# Fitting a minibinder to a Lactococcus Spx protein

Burying a greasy side chain is usually favorable, but burying a polar group costs energy unless something replaces the water it loses. A surface that mixes the two asks a binder to cover one kind without stranding the other. That was the problem on this Spx/MgsR family RNA polymerase-binding regulatory protein from Lactococcus, where leucines and a methionine lie among charged and polar residues.

Target sequence: MINIYYNTKNHGFYRTIEWLEYHQISYDLKPILQLTREDFLKILSLTDNGFEDLFSLKKVHKQAFDIYTMNQLIDYILENPKMLKAPIAFNEKHLLIGYDAGEIRVFLSRNHRKEELKLTKSRINFENT

Starting minibinder, 77 residues: SEIIARIVRWLMRKFLRFLRNYPGEKASRLALLDEFDPFFERMTRELEEKQASMSEEELRELASAALEEFFERLARQ

Predicted starting complex, target first:
Amino acid sequence: MINIYYNTKNHGFYRTIEWLEYHQISYDLKPILQLTREDFLKILSLTDNGFEDLFSLKKVHKQAFDIYTMNQLIDYILENPKMLKAPIAFNEKHLLIGYDAGEIRVFLSRNHRKEELKLTKSRINFENT
Amino acid sequence: SEIIARIVRWLMRKFLRFLRNYPGEKASRLALLDEFDPFFERMTRELEEKQASMSEEELRELASAALEEFFERLARQ
């Protein structure tokens, strides 16, 4: 399952959906205005460079980064989530911001691992009963 | 200062890496963030107080040691 937050249904949004449907990968779509704190913290944890990967510094006053705690900065962003780069696609291990034909392939390994996990869970449940 | 700003962004990045590998539930990650804020505030104040007498490398070593202690405390919970 890929979780996708979108702002507008732009070119990158449609390219992402077309790719996922072509590869028969399941996904859940939500408008960026519905971004939860839990999902945002998960997205942040998957970035390479933290907050800087998720928006343009021109949209955030430089002074805000110098004086806010992480909770305060998260609050600031979640009050205006349209400032975030979109679409944001993620699962437990991978994050993709925008569409990139090469980088989106990280999600192919997710389907294979999901099938292996299903087999492992079935075996564990049998042993525990 | 730019030195302090670089170090605090480094602290945030390290905390986010810790969260990436954290095996707990989502609520546990939010609780860890609530504990990180007071640590972050104390560390920022200490770095500001000591920046006139310490190099950037020395300040990073101070912050790194404090962060390791913070992570060790969290691991014991």

The binder met the target mainly through its first two helices. At each step, a script made substitutions in the baseline, meaning the best design so far. All structures and effects on binding came from computer prediction, with nothing measured.

## 1. V8A/G24E

For V8A/G24E, predicted binding was higher. Binder position 8, in helix 1, had no consistent partner as either valine or alanine. In the binder's loop, E24 formed a salt bridge with target K42 that glycine could not offer, though it also approached the like-charged target E92. Nearby, binder K26 let go of target E38 and D39, while binder R29 settled against target L41 and K42. Neither substitution could be credited alone, and both entered the baseline.

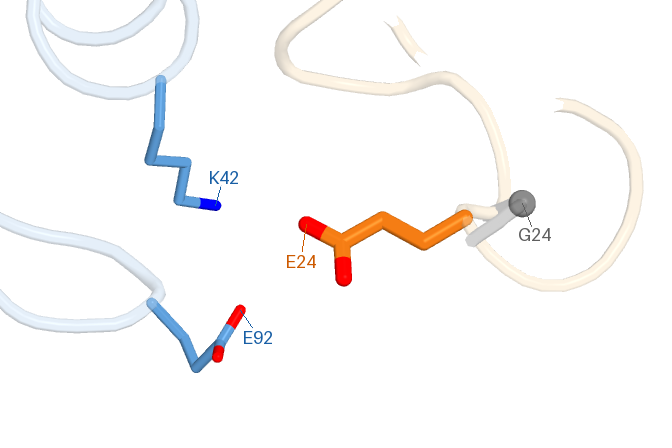
G24E near target K42 and E92, with the old side chain in gray, the new one in orange and target residues in blue. These views use one predicted model apiece and draw its polar contacts as dashes; the text follows the consensus of the predictions, so the two can differ.

## 2. E2P/M12K

Per the model, E2P/M12K probably boosted affinity. Binder P2 only grazed target Q63. Further along helix 1, M12 had rested against target F51 and M70. Lysine kept the M70 contact and added hydrogen bonds to the backbone of target F65, D66 and Y68, where a helix runs into a loop. Lysine plausibly suits such a spot because its carbon chain can lie on a nonpolar neighbor while its charged tip donates to carbonyl oxygens. Both substitutions were carried forward.

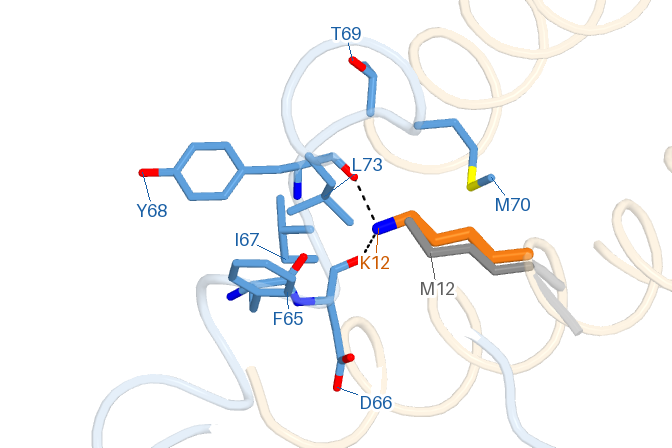
M12K with target F65, D66, Y68 and M70.

## 3. K12M/D34K

The K12M/D34K variant was predicted to bind much worse. Methionine regained target F51 but could not make lysine's backbone hydrogen bonds. In helix 2, D34K removed a hydrogen bond to target N71 and supplied no replacement. Both helices had lost polar contacts, so this step could not divide the blame. The baseline stayed.

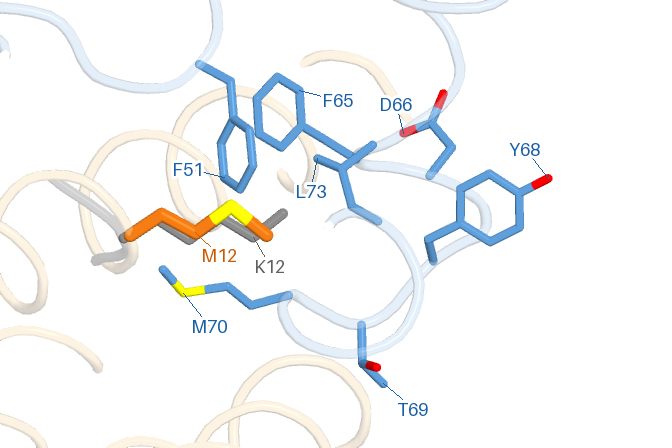
K12M with target F51, F65, D66, Y68 and M70.

## 4. P2R/R29P

P2R/R29P retained about the baseline's predicted affinity and was not adopted. Arginine at binder position 2 brushed target Q63 as lightly as proline had. In helix 2, P29 kept the contact with target L41 and dropped the one with K42, along with a possible repulsion between positive charges. Proline's dispensability at position 2 hinted that M12K had mattered more in step 2.

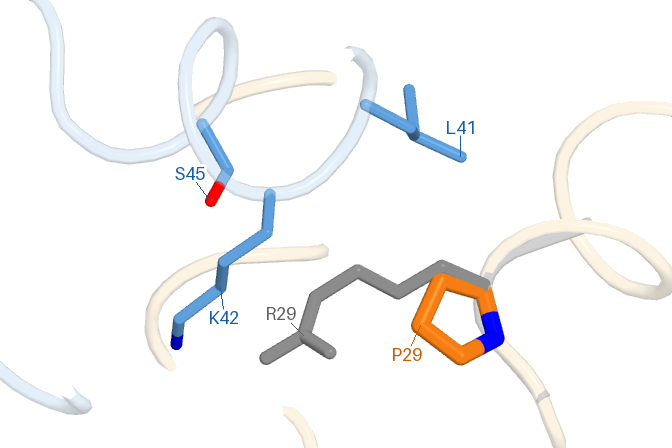
R29P beside target L41, K42 and S45.

## 5. I4V/D37Y

For I4V/D37Y, expected binding was far weaker than the baseline's, and the pair was dropped. The model could not place this binder reliably, leaving only the old contacts to interpret. Binder I4 had just skimmed target I67. Binder D37, in helix 2, had nestled against target T69, M70 and N71, hydrogen bonding to N71 and to the backbone of M70 and N71. A compact carboxylate suits the exposed amide groups at the start of a helix, and a bulky tyrosine probably could not stand in.

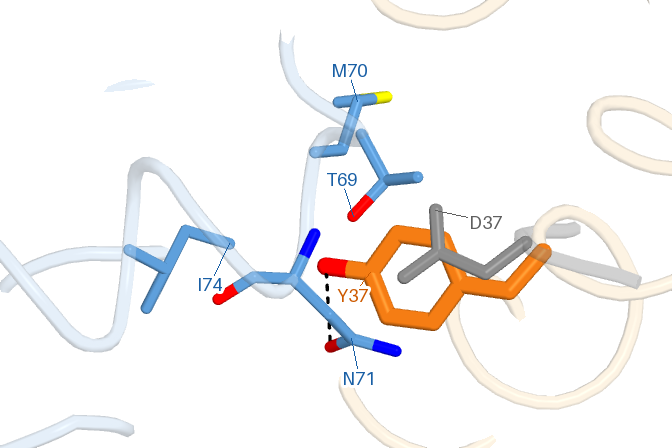
D37Y with target T69, M70, N71 and I74.

## 6. R9S/L16Y

For R9S/L16Y, predicted binding was lower, and the baseline held. Binder L16, in helix 1, had fitted against target L44, S45 and M70. Tyrosine kept L44 but reached toward G50 in place of the others, suggesting a poorer fit. Serine at binder position 9 ended arginine's proximity to the positive target K62, but also gave up most of its contact with D66. Either change could have contributed.

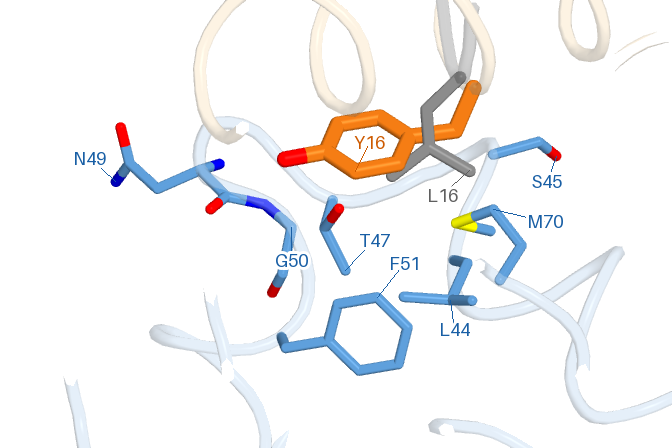
L16Y among target L44, S45, G50 and M70.

## 7. I4V/R13M

According to the model, I4V/R13M probably did not alter affinity, so it was not kept. Valine touched target I67 as faintly as isoleucine had. In helix 1, R13M gave up a salt bridge to target E52, kept the contact with N49 and added G50. Either the salt bridge was worth little or the new contact made up for it.

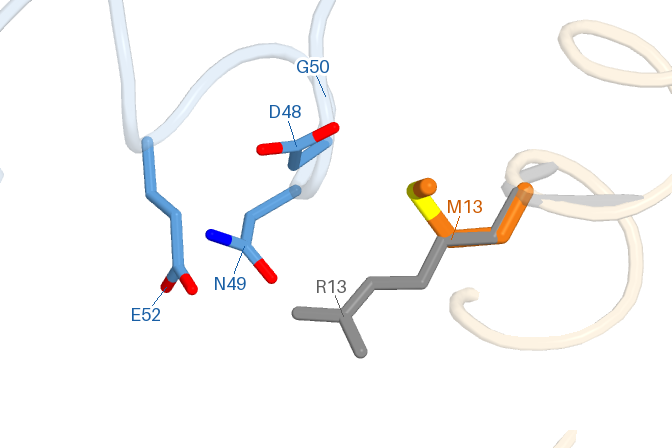
R13M near target N49, G50 and E52.

## 8. R13M/D34T

The R13M/D34T variant was predicted to bind about as well as the baseline, which remained in place. Binder M13 again lay against target N49 and G50, and T34 lost the hydrogen bond to target N71. That bond therefore looked optional. This pointed toward K12M as the main cost in step 3, although a lysine at position 34 might have carried its own penalty.

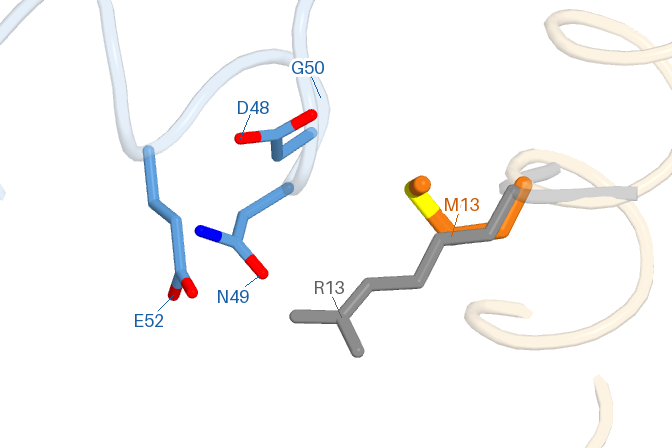
R13M beside target D48, N49, G50 and E52.

## 9. I4V/E24P

With I4V/E24P, computed affinity stayed at the baseline's level, and neither substitution was taken up. Binder V4 still only grazed target I67, while P24 gave up the salt bridge to target K42. That bridge was apparently dispensable, leaving the gain in step 1 without a clear explanation in the contacts. I4V had now been tolerated with different partners, making D37Y the likely cause of the drop in step 5.

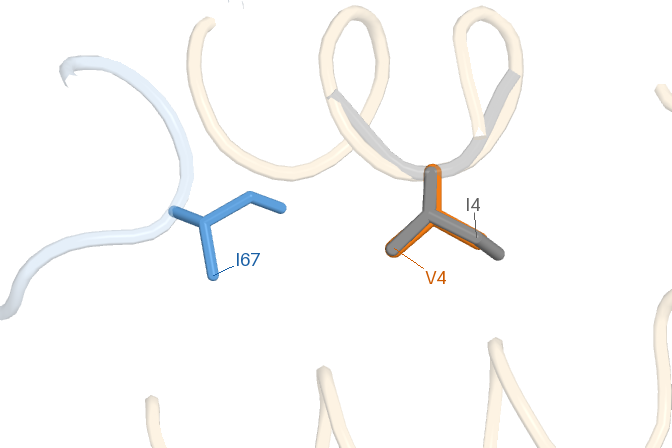
I4V next to target I67.

## 10. A5F/R20Q

For A5F/R20Q, expected binding was weaker than the baseline's, and the variant was set aside. Binder R20, late in helix 1, had lain along target S45 and L46 and hydrogen bonded to the backbone of S45, L46 and T47. The shorter, neutral glutamine made only glancing contact. Binder F5 added target I67 to alanine's contact with Q63. Losing arginine's reach and hydrogen bond donors seemed the likelier cost, though it was not tested alone.

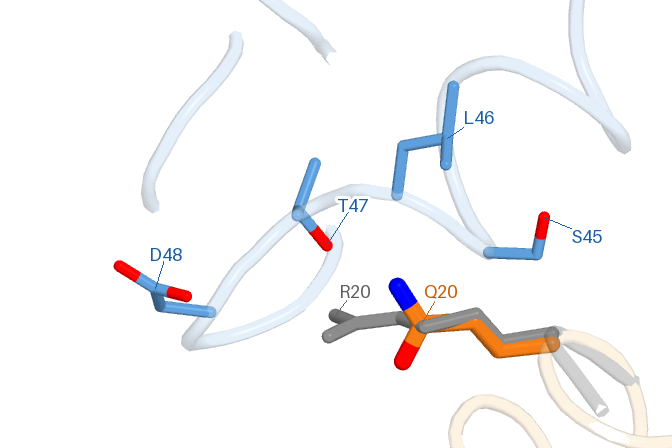
R20Q with target S45, L46 and T47.

## 11. A8N/L16T

For A8N/L16T, modelled binding was lower, leaving the baseline unchanged. Binder N8 gained a hydrogen bond to the backbone of target D66, a residue alanine had only brushed. Binder T16 kept target L44 but lost S45 and M70. A short, polar side chain probably could not span this patch as leucine did.

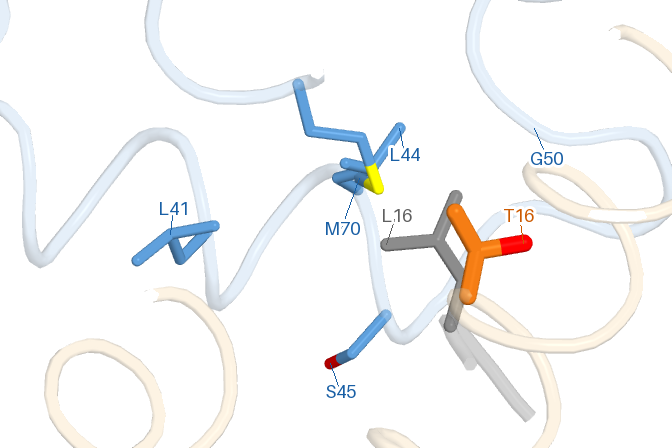
L16T among target L44, S45 and M70.

## 12. A8N/K12L

Per the model, A8N/K12L probably lowered affinity sharply, and it was discarded. This time binder N8 merely skimmed target F65. Binder L12 preserved the contact with target M70 but lost the hydrogen bonds to the backbone of F65, D66 and Y68. A8N could not be cleared, but large drops had now accompanied both methionine and leucine at position 12, suggesting that nonpolar contact could not replace lysine's tip.

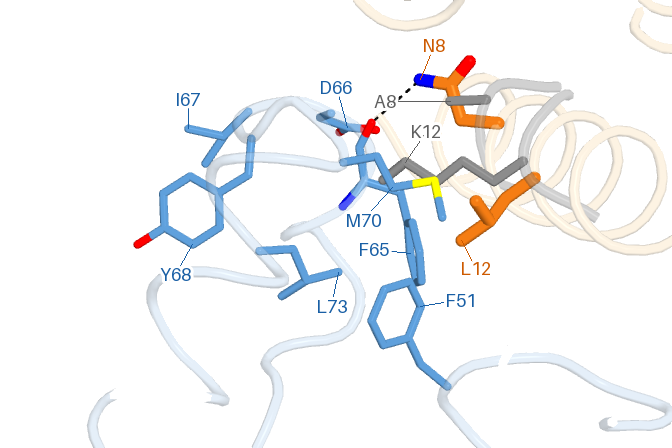
K12L and A8N with target F65, D66, Y68 and M70.

## 13. R9V/L19F

The R9V/L19F variant was predicted to bind worse and was not kept. Binder V9 still touched target D66. In helix 1, F19 extended leucine's contact with target L41 to L44 and S45. Meanwhile, binder L16 lost target S45, and binder R20 lost its hydrogen bond to that residue's backbone and its contact with L46. The ring may have crowded its neighbors, though removing R9 could also have mattered.

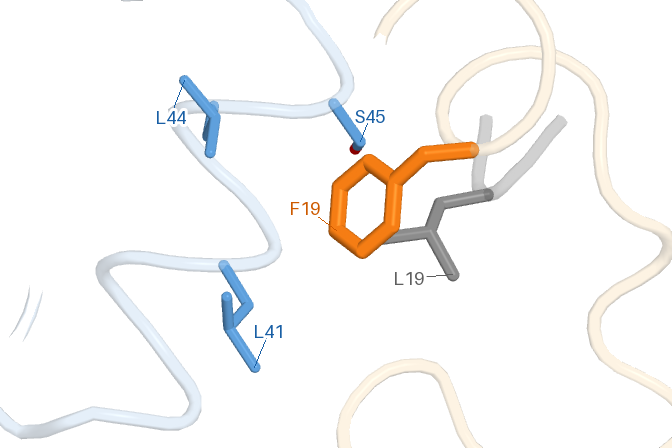
L19F against target L41, L44 and S45.

## 14. R29V/E41A

R29V/E41A diminished predicted affinity relative to the baseline, which stood. Binder V29 kept target L41 and lost K42, as proline had without apparent harm. Further along helix 2, E41A removed a contact with target T69. That made the alanine the more natural suspect, but binder L16 and L19 lost contacts too, and the cause stayed uncertain.

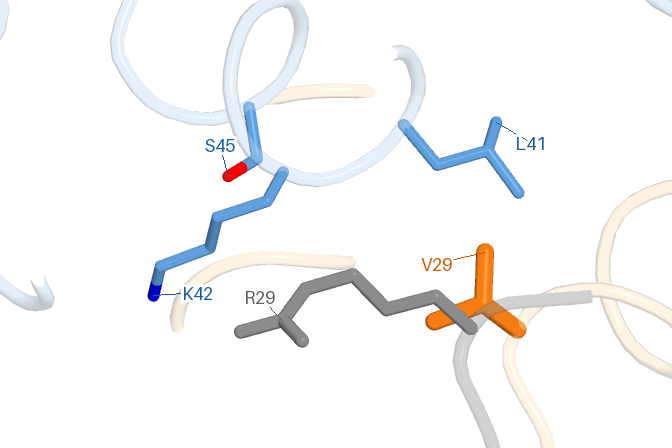
R29V beside target L41, K42 and S45.

## 15. R29H/E41D

For R29H/E41D, expected binding was on par with the baseline's, so nothing was carried forward. Binder H29 also held target L41 without K42, and binder E24 lost its salt bridge to K42. Binder D41 stayed in light touch with target T69. Compared with step 14, this suggested that position 41 benefited from an acidic side chain, or simply one longer than alanine's.

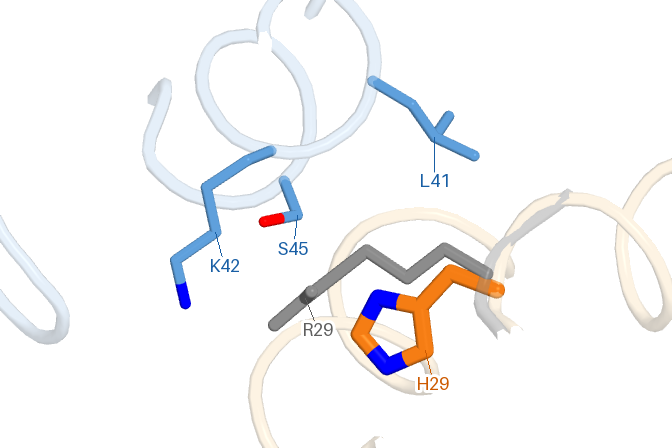
R29H near target L41, K42 and S45.

## 16. A5E/F40I

For A5E/F40I, predicted binding was far lower, and the baseline stayed. Binder E5 touched target Q63, D66 and I67, but brought its negative charge close to that of D66. In helix 2, F40 had covered target I67 and T69, and isoleucine held neither. Charge repulsion and the loss of the ring's broad surface were both plausible costs, and could not be separated.

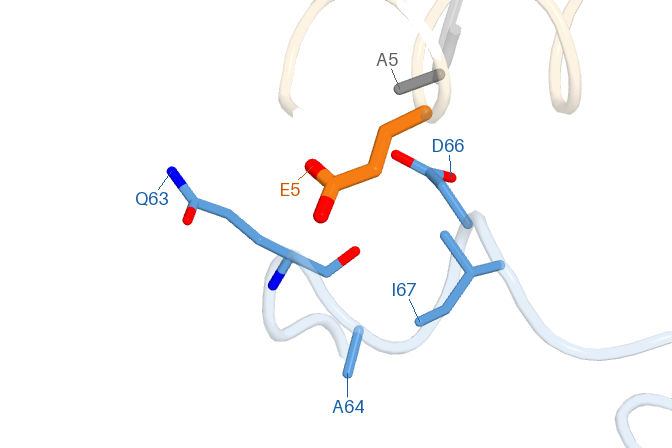
A5E with target Q63, D66 and I67.

## 17. L33I/D37T

The model indicated that L33I/D37T probably cut affinity steeply, and the pair was dropped. In helix 2, I33 kept target L41 and M70 while trading N71 for I74. Binder T37 still touched target T69 and hydrogen bonded to N71, but lost the bonds to the backbone of M70 and N71. Together with step 5, this suggested that position 37 needed aspartate's particular shape and charge, though L33I may have added to the loss.

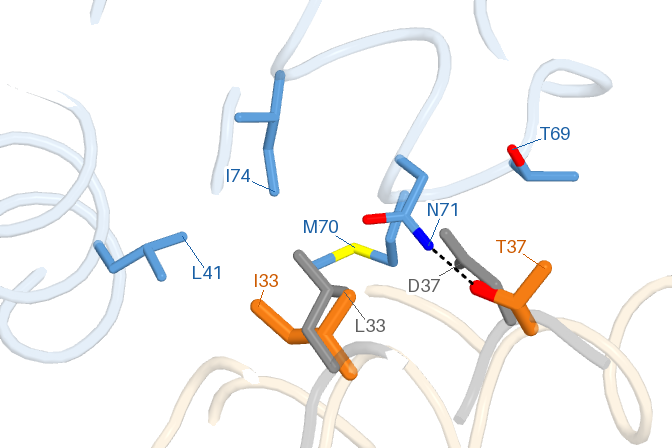
L33I and D37T with target L41, T69, M70, N71 and I74.

## 18. L30V/L33A

The L30V/L33A variant was predicted to bind about as well as the baseline and did not replace it. In helix 2, V30 maintained contact with target R37 and E38 and gained a backbone hydrogen bond to E38, as did binder R29. Binder A33 kept target L41 but lost M70 and N71. Position 33 apparently did not need leucine's bulk, unless the new bonds compensated.

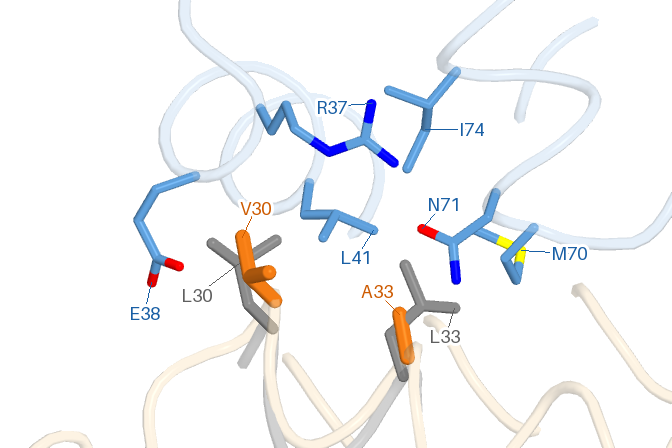
L30V and L33A with target R37, E38, L41, M70 and N71.

## 19. L16G/L30A

L16G/L30A left computed affinity below the baseline's and was not adopted. Binder G16 lost target L44 and M70 and only brushed S45; glycine also tends to destabilize helices. Binder A30 lost target R37 and E38, making just faint contact with L41. Both substitutions removed nonpolar surface, so either could have been responsible.

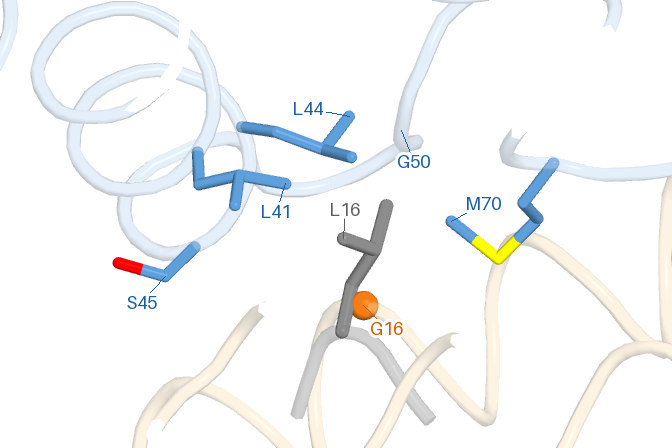
L16G among target L44, S45 and M70.

## What this target wants from a binder

The best design was the one from step 2, carrying E2P/V8A/M12K/G24E. It was predicted to bind far better than the start, with a confidently modelled interface.

Final sequence: SPIIARIARWLKRKFLRFLRNYPEEKASRLALLDEFDPFFERMTRELEEKQASMSEEELRELASAALEEFFERLARQ

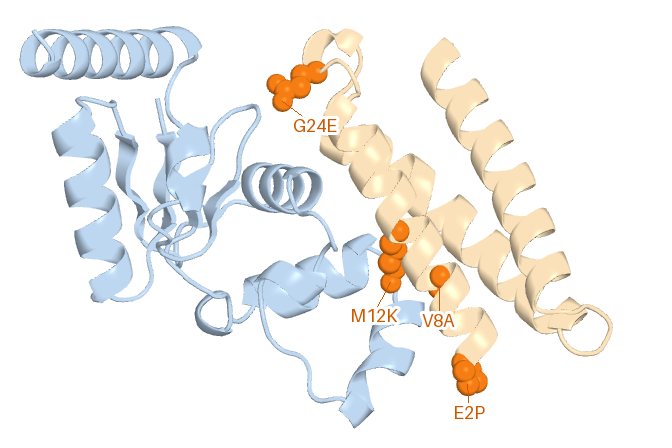
The whole final complex, with the target in pale blue, the binder in pale orange and side chains that differ from the start as orange spheres.

Above all, the predictions favored charged side chains that hydrogen bond to the target's backbone. Binder K12 served target F65, D66 and Y68, binder D37 served target M70 and N71, and, on thinner evidence, binder R20 served target S45 through T47. Because substitutions always came in pairs, these assignments remain inferences.

Around those anchors, the predictions favored well-fitted nonpolar contacts. Binder position 16 did best with leucine against target L44, S45 and M70, since tyrosine, threonine and glycine all accompanied losses. More tentatively, the model preferred leucine at binder position 19 against target L41, phenylalanine at 40 over target I67 and T69, leucine or valine at 30, and an acidic residue at 41. Binder positions 2, 4, 13, 24, 29, 33 and 34 each tolerated some change, even where a salt bridge was lost.

The predictions argued against a purely nonpolar residue at binder position 12, replacing the aspartate at 37, aromatic rings at 16 or 19 and, possibly, a negative charge beside target D66.